A tryptophan, with its broad, flat ring, sits in a loop of our target, a histidine kinase from Pandoraea (possibly a single domain of it). The surface under study also takes in strands and a helix.

Target sequence: MEADRESGTSISASALRRRAATRQTDRSLPVVQGEVALARICAAMHERWQVDVTMRHETIFFEARDLDTCSIRQSTGTLIERCMRAVDDEGAVRALTMNLMLCRRGFLFGTRGPLLVLHRYVAPWETFETCMDAIHDFLHVSDRVKRVVMSS

The binder is a helical minibinder of 68 residues.

Starting design: MPSREERAIIAAAQFRLNILEDQLREARRNPNPRVRRLSIRYIRYYIEAIRFTLREELRLLRRRRRRR

Predicted complex (target, then binder):
């Protein structure tokens, strides 16, 4: 059972926007790790895509379609996750077999209890803009692959 | 002594491996035997693929630096 923590604490979008603005001129540089980099990502997600984001404990939380909880966190690189609702056994098998194709794009289905979790990893040497492109692509790809998994 | 680029490649691989080891532990607890077996198989496959790719990336990088 994966607990959804999005209802706990949030930081306002304008506060995040102000913190990220001091870093806007470094768009071509590699992603900077830590809370400052996450604040920059939060602000960009809000400014560019109007996504409501919450940052807690060095993790970005937001909702995708169907109220799926998504998170973004950093260590050496950036990990983007979407916790999907439980699927039947055939849906889980379909999702896991898709890993053969998804791996080359940096995606991976895994399990967390009864839930499927889609992961995407962005390497730490990628630029900030490449990371933002990967997050944007994740939002769209995760919807498409979820539809495939949920079809019978 | 590994270069800054070599250290970054190693650290990124280790970060991914740590995530996959956590997922492997979670997959082992899945109550459905078929889903559990497939999850473990694919996660182990990716762990091996990351280790192989890391070795090849380091080999190529070290060859280029030595030659250049």
């Amino acid at each position: 059972m994966e607990a959804d923590r999005e209802s706990g604490t949030s930081i306002s979008a304008s506060a995040l926007r102000r913190r990220a603005a001091t870093r806007q001129t470094d768009r071509s540089l590699p992603v900077v790790q830590g809370e400052v980099a996450l604040a920059r990502i939060c602000a960009a997600m809000h400014e560019r895509w109007q996504v409501d984001v919450t940052m807690r404990h060095e993790t970005i939380f937001f909702e995708a379609r169907d109220l799926d909880t998504c998170s973004i966190r950093q260590s050496t690189g950036t990990l983007i996750e979407r916790c999907m609702r439980a699927v039947d056994d055939e849906g889980a098998v379909r999702a896991l077999t898709m890993n053969l194709m998804l791996c080359r794009r940096g995606f991976l289905f895994g399990t967390r209890g009864p839930l499927l979790v889609l992961h995407r990893y962005v390497a730490p040497w990628e630029t900030f803009e490449t990371c933002m492109d990967a997050i944007h692509d994740f939002l769209h790809v995760s919807d498409r692959v979820k539809r495939v998994v949920m079809s019978s | 002594m590994p270069s800054r680029e070599e250290r970054a490649i190693i650290a990124a691989a280790q970060f991914r491996l740590n995530i996959l080891e956590d997922q492997l532990r979670e997959a082992r607890r899945n109550p459905n035997p078929r889903v559990r077996r497939l999850s473990i198989r694919y996660i182990r496959y990716y762990i091996e693929a990351i280790r192989f790719t890391l070795r090849e990336e380091l080999r190529l990088l070290r060859r280029r630096r030595r030659r250049r």

Every structure and every effect on binding described here comes from computation, not from experiment. Each step makes one mutation in the working design, meaning the best binder so far, and is judged against it.

## Step 1: Glu57Lys

Glu57 lies in the binder's second helix. The starting design cannot be placed reliably on the target, so its contacts are unknown. With lysine, predicted binding is improved, and Glu57Lys enters the working design. Lys57 only grazes target Trp125, too little to explain the gain, though a positive charge may suit the aromatic ring better than a negative one.

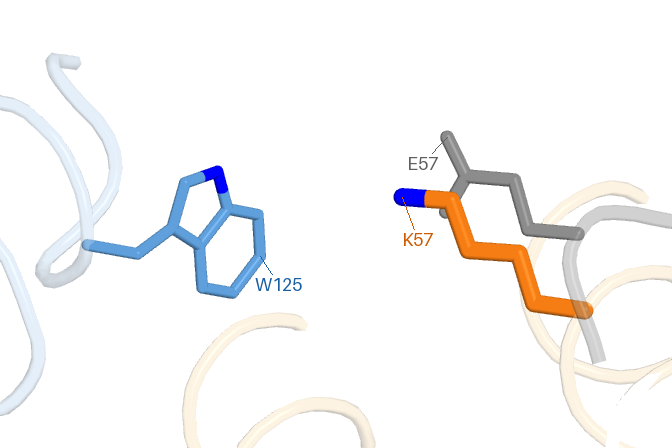
Glu57Lys beside target Trp125, with the old side chain in gray, the new one in orange and the target in blue. These views use one predicted model apiece and draw its polar contacts as dashes; some don't hold up in repeat predictions, and the text doesn't count them.

## Step 2: Arg16Ala

Arg16, in the binder's first helix, rests against target Tyr121, a strand residue. Cutting it back to alanine is predicted to diminish binding greatly, so arginine stays. No dependable pose emerges; a lone methyl group probably cannot reach the tyrosine.

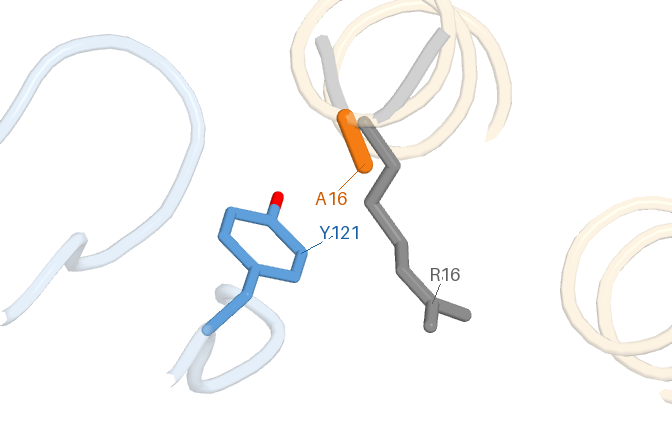
Arg16Ala with target Tyr121.

## Step 3: Glu26Arg

Farther along the first helix, Glu26 brushes target Thr111, Arg112 and Gly113. When its charge is reversed, the modelled interaction gets weaker, and the mutation is dropped. The variant's placement is uncertain, but repulsion from target Arg112 is a plausible cause.

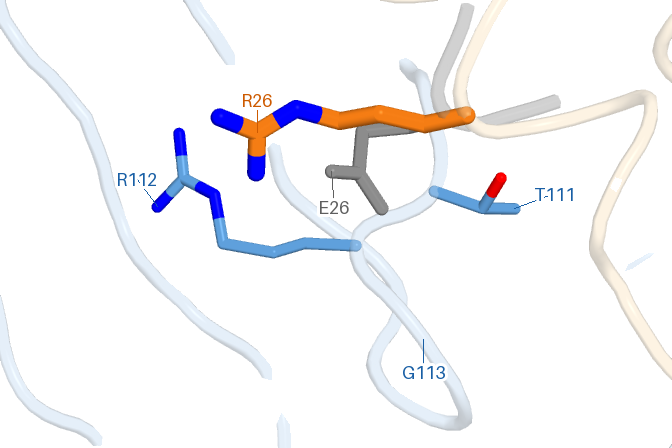
Glu26Arg near target Thr111, Arg112 and Gly113.

## Step 4: Asn30Gln

Asn30, in the loop between the binder's helices, lightly touches target Thr111 and Gly113. Glutamine leaves predicted binding essentially unchanged and is not adopted. Gln30 hydrogen-bonds to target Thr111 and the Gly113 backbone, while binder Gln23 trades its bond to target His119 for one to the Thr111 backbone. The gains and the loss may cancel.

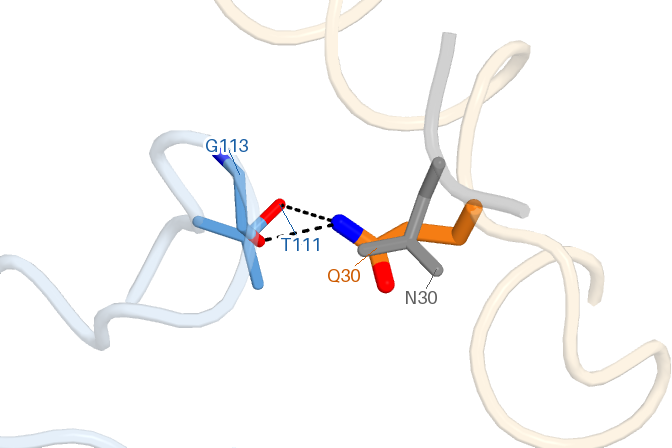
Asn30Gln with target Thr111 and Gly113.

## Step 5: Ala12Val

Ala12, in the first helix, nestles against target Pro124 and Trp125. Predicted binding is reduced with valine, so alanine remains. The model offers no reliable pose, but valine's branched side chain may be too wide for this spot.

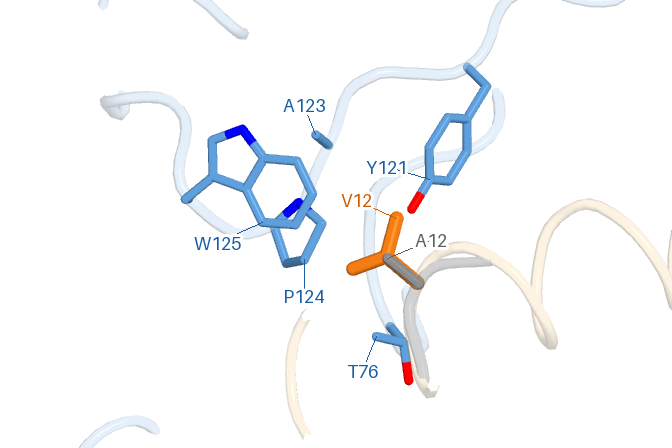
Ala12Val laid onto the earlier design's pose, among target Thr76, Tyr121, Ala123, Pro124 and Trp125.

## Step 6: Ala27Gln

Near the end of the first helix, Ala27 just reaches target Thr111. Glutamine is predicted to diminish binding and is set aside. With no trustworthy pose, the cause is unclear; the longer polar chain may lack room or a partner.

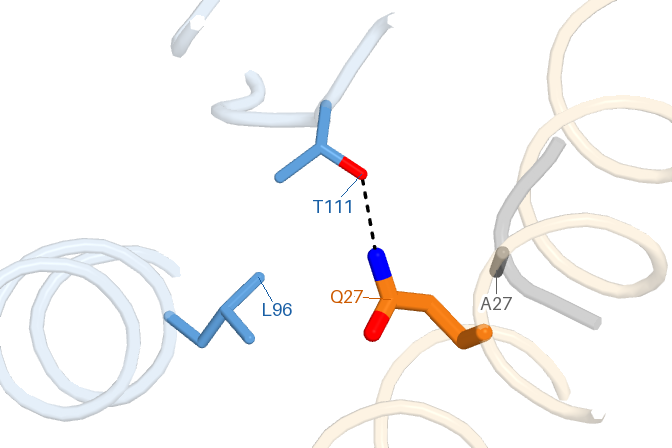
Ala27Gln with target Leu96 and Thr111.

## Step 7: Ala12Met

We return to binder Ala12, against target Pro124 and Trp125, and try the long, flexible methionine. The modelled interaction gets much weaker, and alanine is retained. This variant cannot be placed reliably either. Since branched and unbranched replacements both fare poorly, limited space is the likeliest explanation.

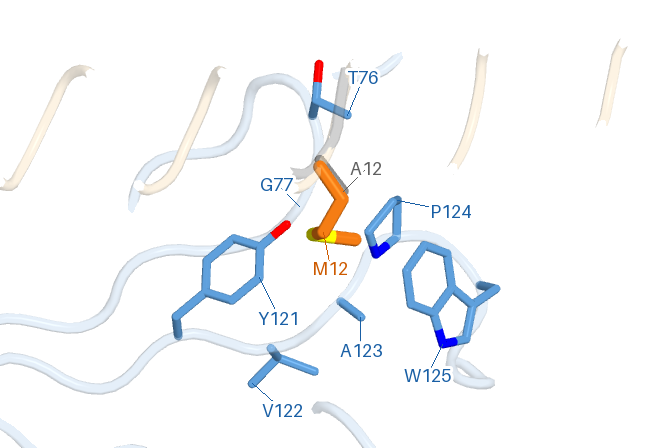
Ala12Met laid onto the earlier design's pose, with target Thr76, Gly77 and Tyr121 through Trp125.

## Step 8: Leu38Glu

Leu38, in the binder's second helix, lies against Val93 and Leu96 on a target helix. Glutamate sharply reduces predicted binding and is discarded. There is no firm pose to inspect, but a carboxylate gives up water at a cost that nonpolar neighbours cannot repay, which probably accounts for the loss.

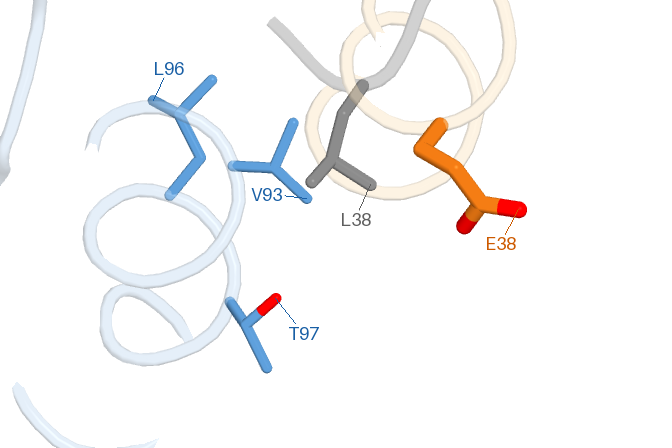
Leu38Glu beside target Val93, Leu96 and Thr97.

## Step 9: Arg16His

Binder Arg16, still resting on target Tyr121, now becomes histidine. This is predicted to boost binding greatly, and Arg16His joins the working design.

His16 keeps the tyrosine contact and adds a hydrogen bond to target His119. Elsewhere, the backbone of binder Ala12 hydrogen-bonds to target Tyr121, and binder Tyr46 to the backbone of target Gly106, while binder Gln23 stops packing against His119. A compact polar ring seems to supply contact that alanine cannot, while perhaps letting the binder seat better than the long arginine does.

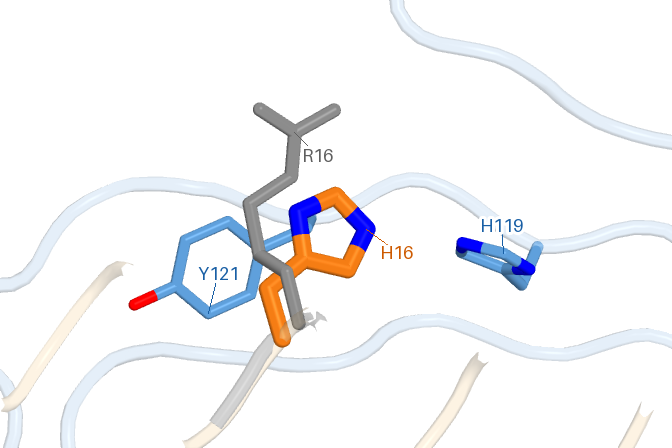
Arg16His with target His119 and Tyr121.

## Step 10: Asn32Ser

Asn32, in the binder's loop, both touches and hydrogen-bonds to target Asp89. With serine, predicted binding stays about level, so the working design keeps asparagine. Ser32 loses the packing but preserves the hydrogen bond, suggesting that the extra bulk adds little.

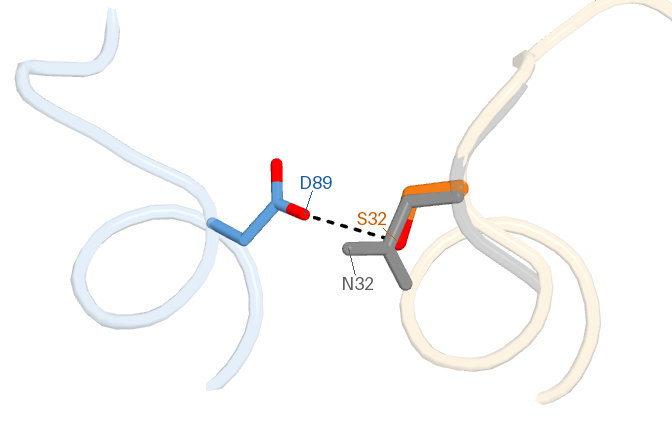
Asn32Ser at target Asp89, with the old binder laid onto the new pose.

## Step 11: Phe15Tyr

The ring of Phe15, in the first helix, lies against target Ser75, Thr76 and Tyr121. Adding a hydroxyl makes the modelled interaction far weaker, and phenylalanine stays. Tyr15 touches the same residues, so the contacts do not explain the drop. Possibly the hydroxyl is crowded, or buried without a partner.

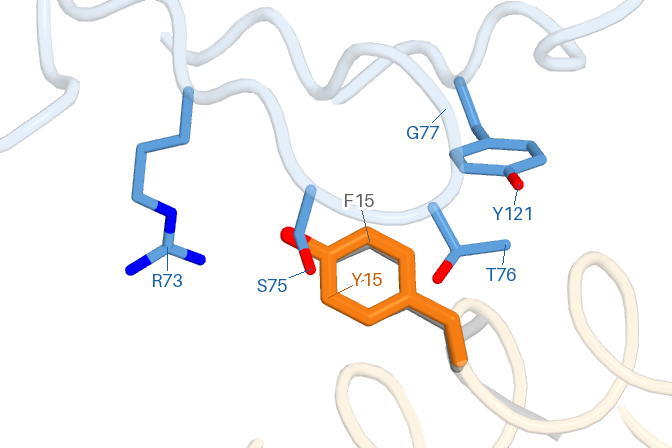
Phe15Tyr among target Arg73, Ser75, Thr76, Gly77 and Tyr121.

## Step 12: Ala8Leu

Early in the first helix, Ala8 makes only glancing contact with target Trp125. Predicted binding is improved by leucine, which is carried forward. Leu8 packs against target Pro124 and Trp125; binder Ala11 also settles onto target Thr76, and binder Val35 onto target Leu96. The larger side chain probably covers nonpolar surface that alanine leaves open. Positions 8 and 12 thus face the same target loop but apparently have very different amounts of room.

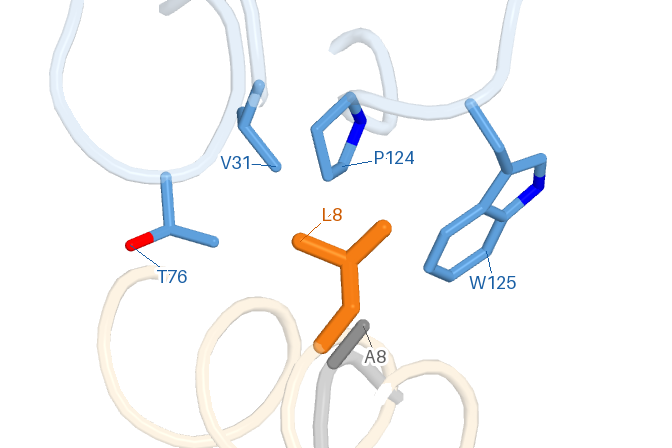
Ala8Leu with target Val31, Thr76, Pro124 and Trp125.

## Step 13: Glu26Asp

Binder Glu26 now leans on target Arg112, and aspartate shortens it without altering its charge. Predicted binding hardly moves, so glutamate remains. Asp26 keeps that contact and hydrogen-bonds to the backbone of target Gly113, but binder Gln23 loses its bond to target His119. Read alongside Glu26Arg, this suggests that charge matters more here than exact length.

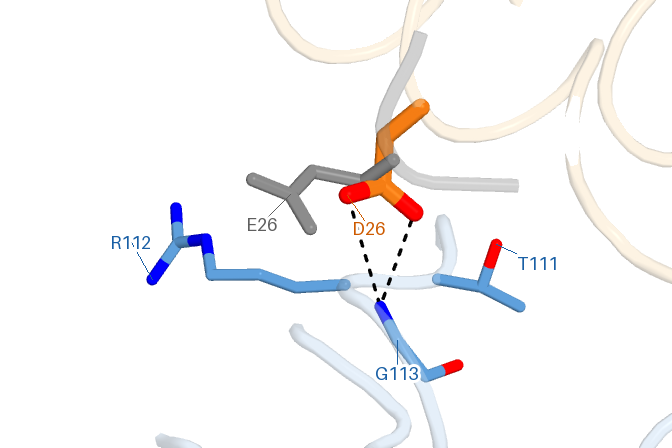
Glu26Asp near target Thr111, Arg112 and Gly113.

## Step 14: Ala11Ser

Ala11, in the first helix, sits against target Thr76. The modelled interaction is about as strong with serine, which is not taken up. Ser11 keeps the contact and adds a hydrogen bond to the threonine, while binder Val35 loses its packing against target Leu96. The new bond may do little more than replace one to water.

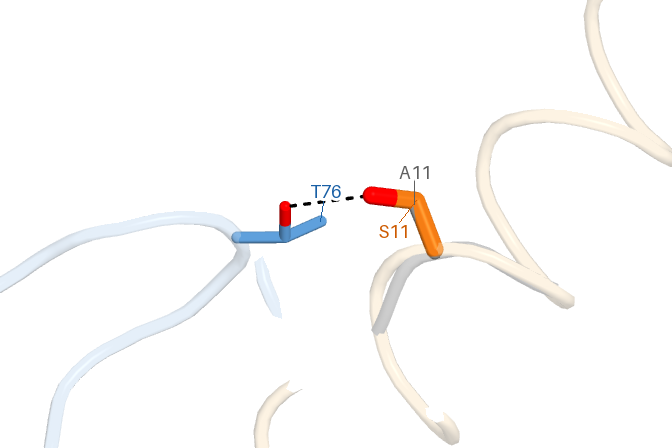
Ala11Ser beside target Thr76.

## Step 15: Lys57Tyr

In the working design, Lys57 now lies against target Trp125. Tyrosine in its place is predicted to diminish binding severely, so lysine is kept. No reliable pose is found. Since lysine outperforms both glutamate and tyrosine, a flexible, positively charged chain may be what suits the tryptophan from this position.

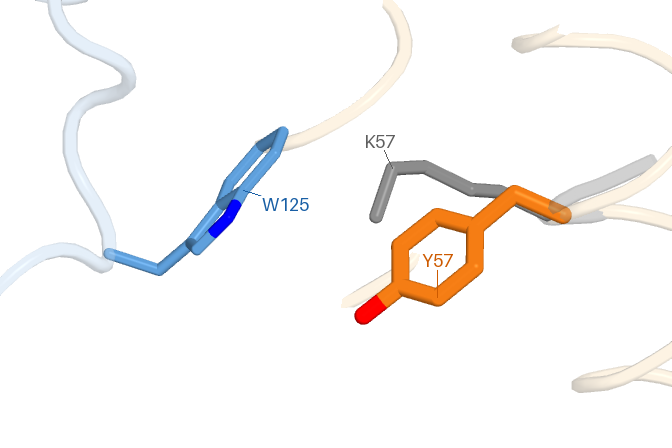
Lys57Tyr laid onto the earlier design's pose, next to target Trp125.

## Step 16: Asn32Ser

This loop mutation recurs, now in a binder carrying Leu8, with Asn32 still touching and hydrogen-bonding to target Asp89. Predicted binding is again about unchanged, and asparagine stays. Serine holds the hydrogen bond, although binder Val35 no longer packs against target Leu96. Either small donor seems adequate.

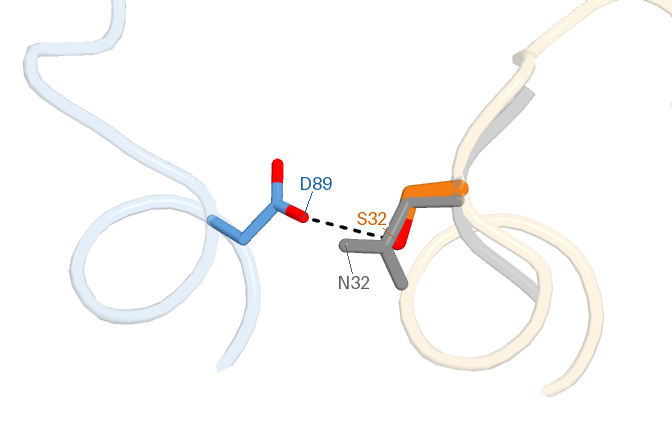
Asn32Ser with target Asp89.

## Step 17: Ser39Pro

Ser39, within the second helix, contacts target Leu96. Predicted binding is greatly reduced by proline, and the mutation is rejected. The variant has no dependable placement. Proline lacks the backbone hydrogen that a helix needs, so it probably distorts the segment facing the target helix.

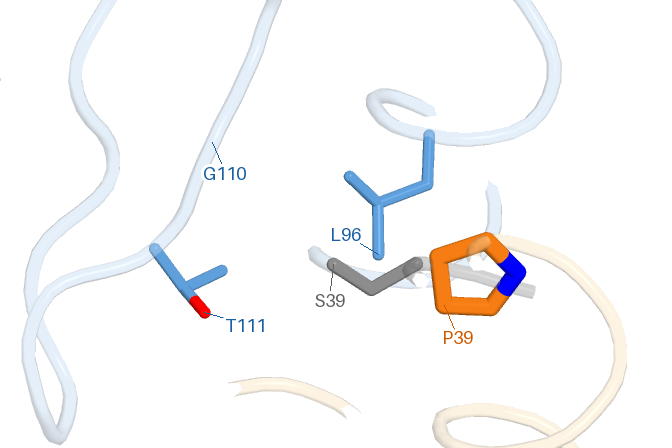
Ser39Pro with target Leu96, Gly110 and Thr111.

## Step 18: Gln23Asn

Gln23, in the first helix, hydrogen-bonds to target His119. Shortening it to asparagine makes little difference to predicted binding, so glutamine is retained. Asn23 merely skims target Gly110 and His119, which suggests that the lost bond contributes little.

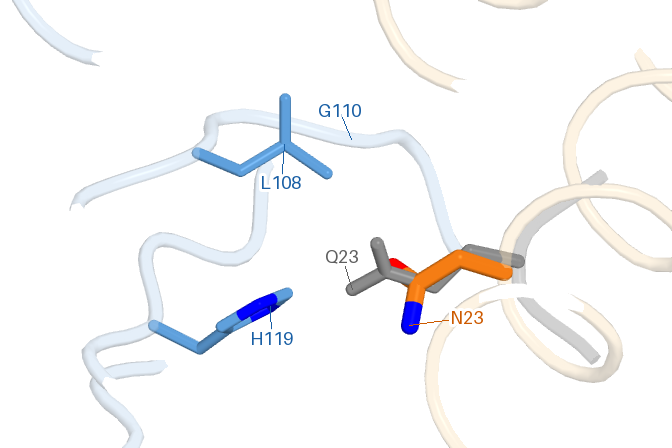
Gln23Asn near target Leu108, Gly110 and His119.

## The resulting design

The best design overall carries Ala8Leu, Arg16His and Glu57Lys. Its predicted binding is greatly improved over the start, and its interface is modelled with confidence.

Final design: MPSREERLIIAAAQFHLNILEDQLREARRNPNPRVRRLSIRYIRYYIEAIRFTLREKLRLLRRRRRRR

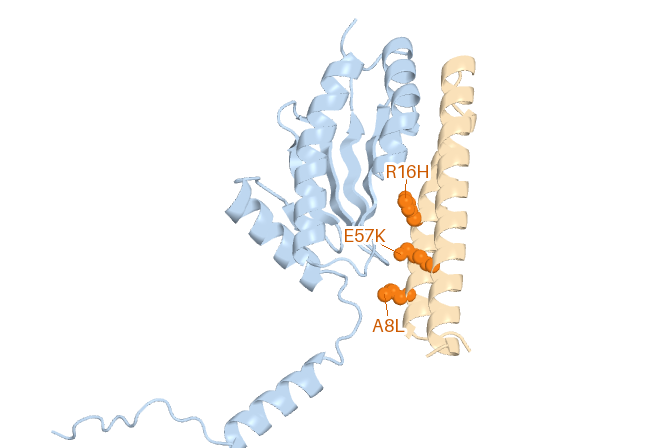
The whole final complex, with the target in pale blue, the binder in pale orange and the side chains that differ from the start as orange spheres.

## What this target wants

Around target Pro124 and Trp125, the predictions favor side chains matched to the available space: leucine at binder position 8, a small alanine at 12 and lysine at 57. Binder Ile9 also touches the tryptophan but is untested. At target His119 and Tyr121, they favor histidine at binder position 16, which both packs and hydrogen-bonds, beside a plain phenylalanine ring at 15.

The nonpolar patch at target Val93 and Leu96 appears to want leucine at binder position 38 and an unbroken helix through 39. Binder Arg34, Val35, Tyr42 and Tyr45 extend the contact along that target helix, and Ile19 and Tyr46 reach the strands, though no mutation tests their importance.

The other polar contacts are more forgiving. Either acidic residue serves at binder position 26, near target Arg112, and asparagine or serine serves at 32, near target Asp89. New hydrogen bonds from positions 11, 26 and 30 bring no net predicted gain.

The predictions argue against extra bulk at binder position 12, a hydroxyl on the ring at 15, alanine at 16, arginine at 26, glutamine at 27, an acid at 38, proline at 39, and glutamate or tyrosine at 57.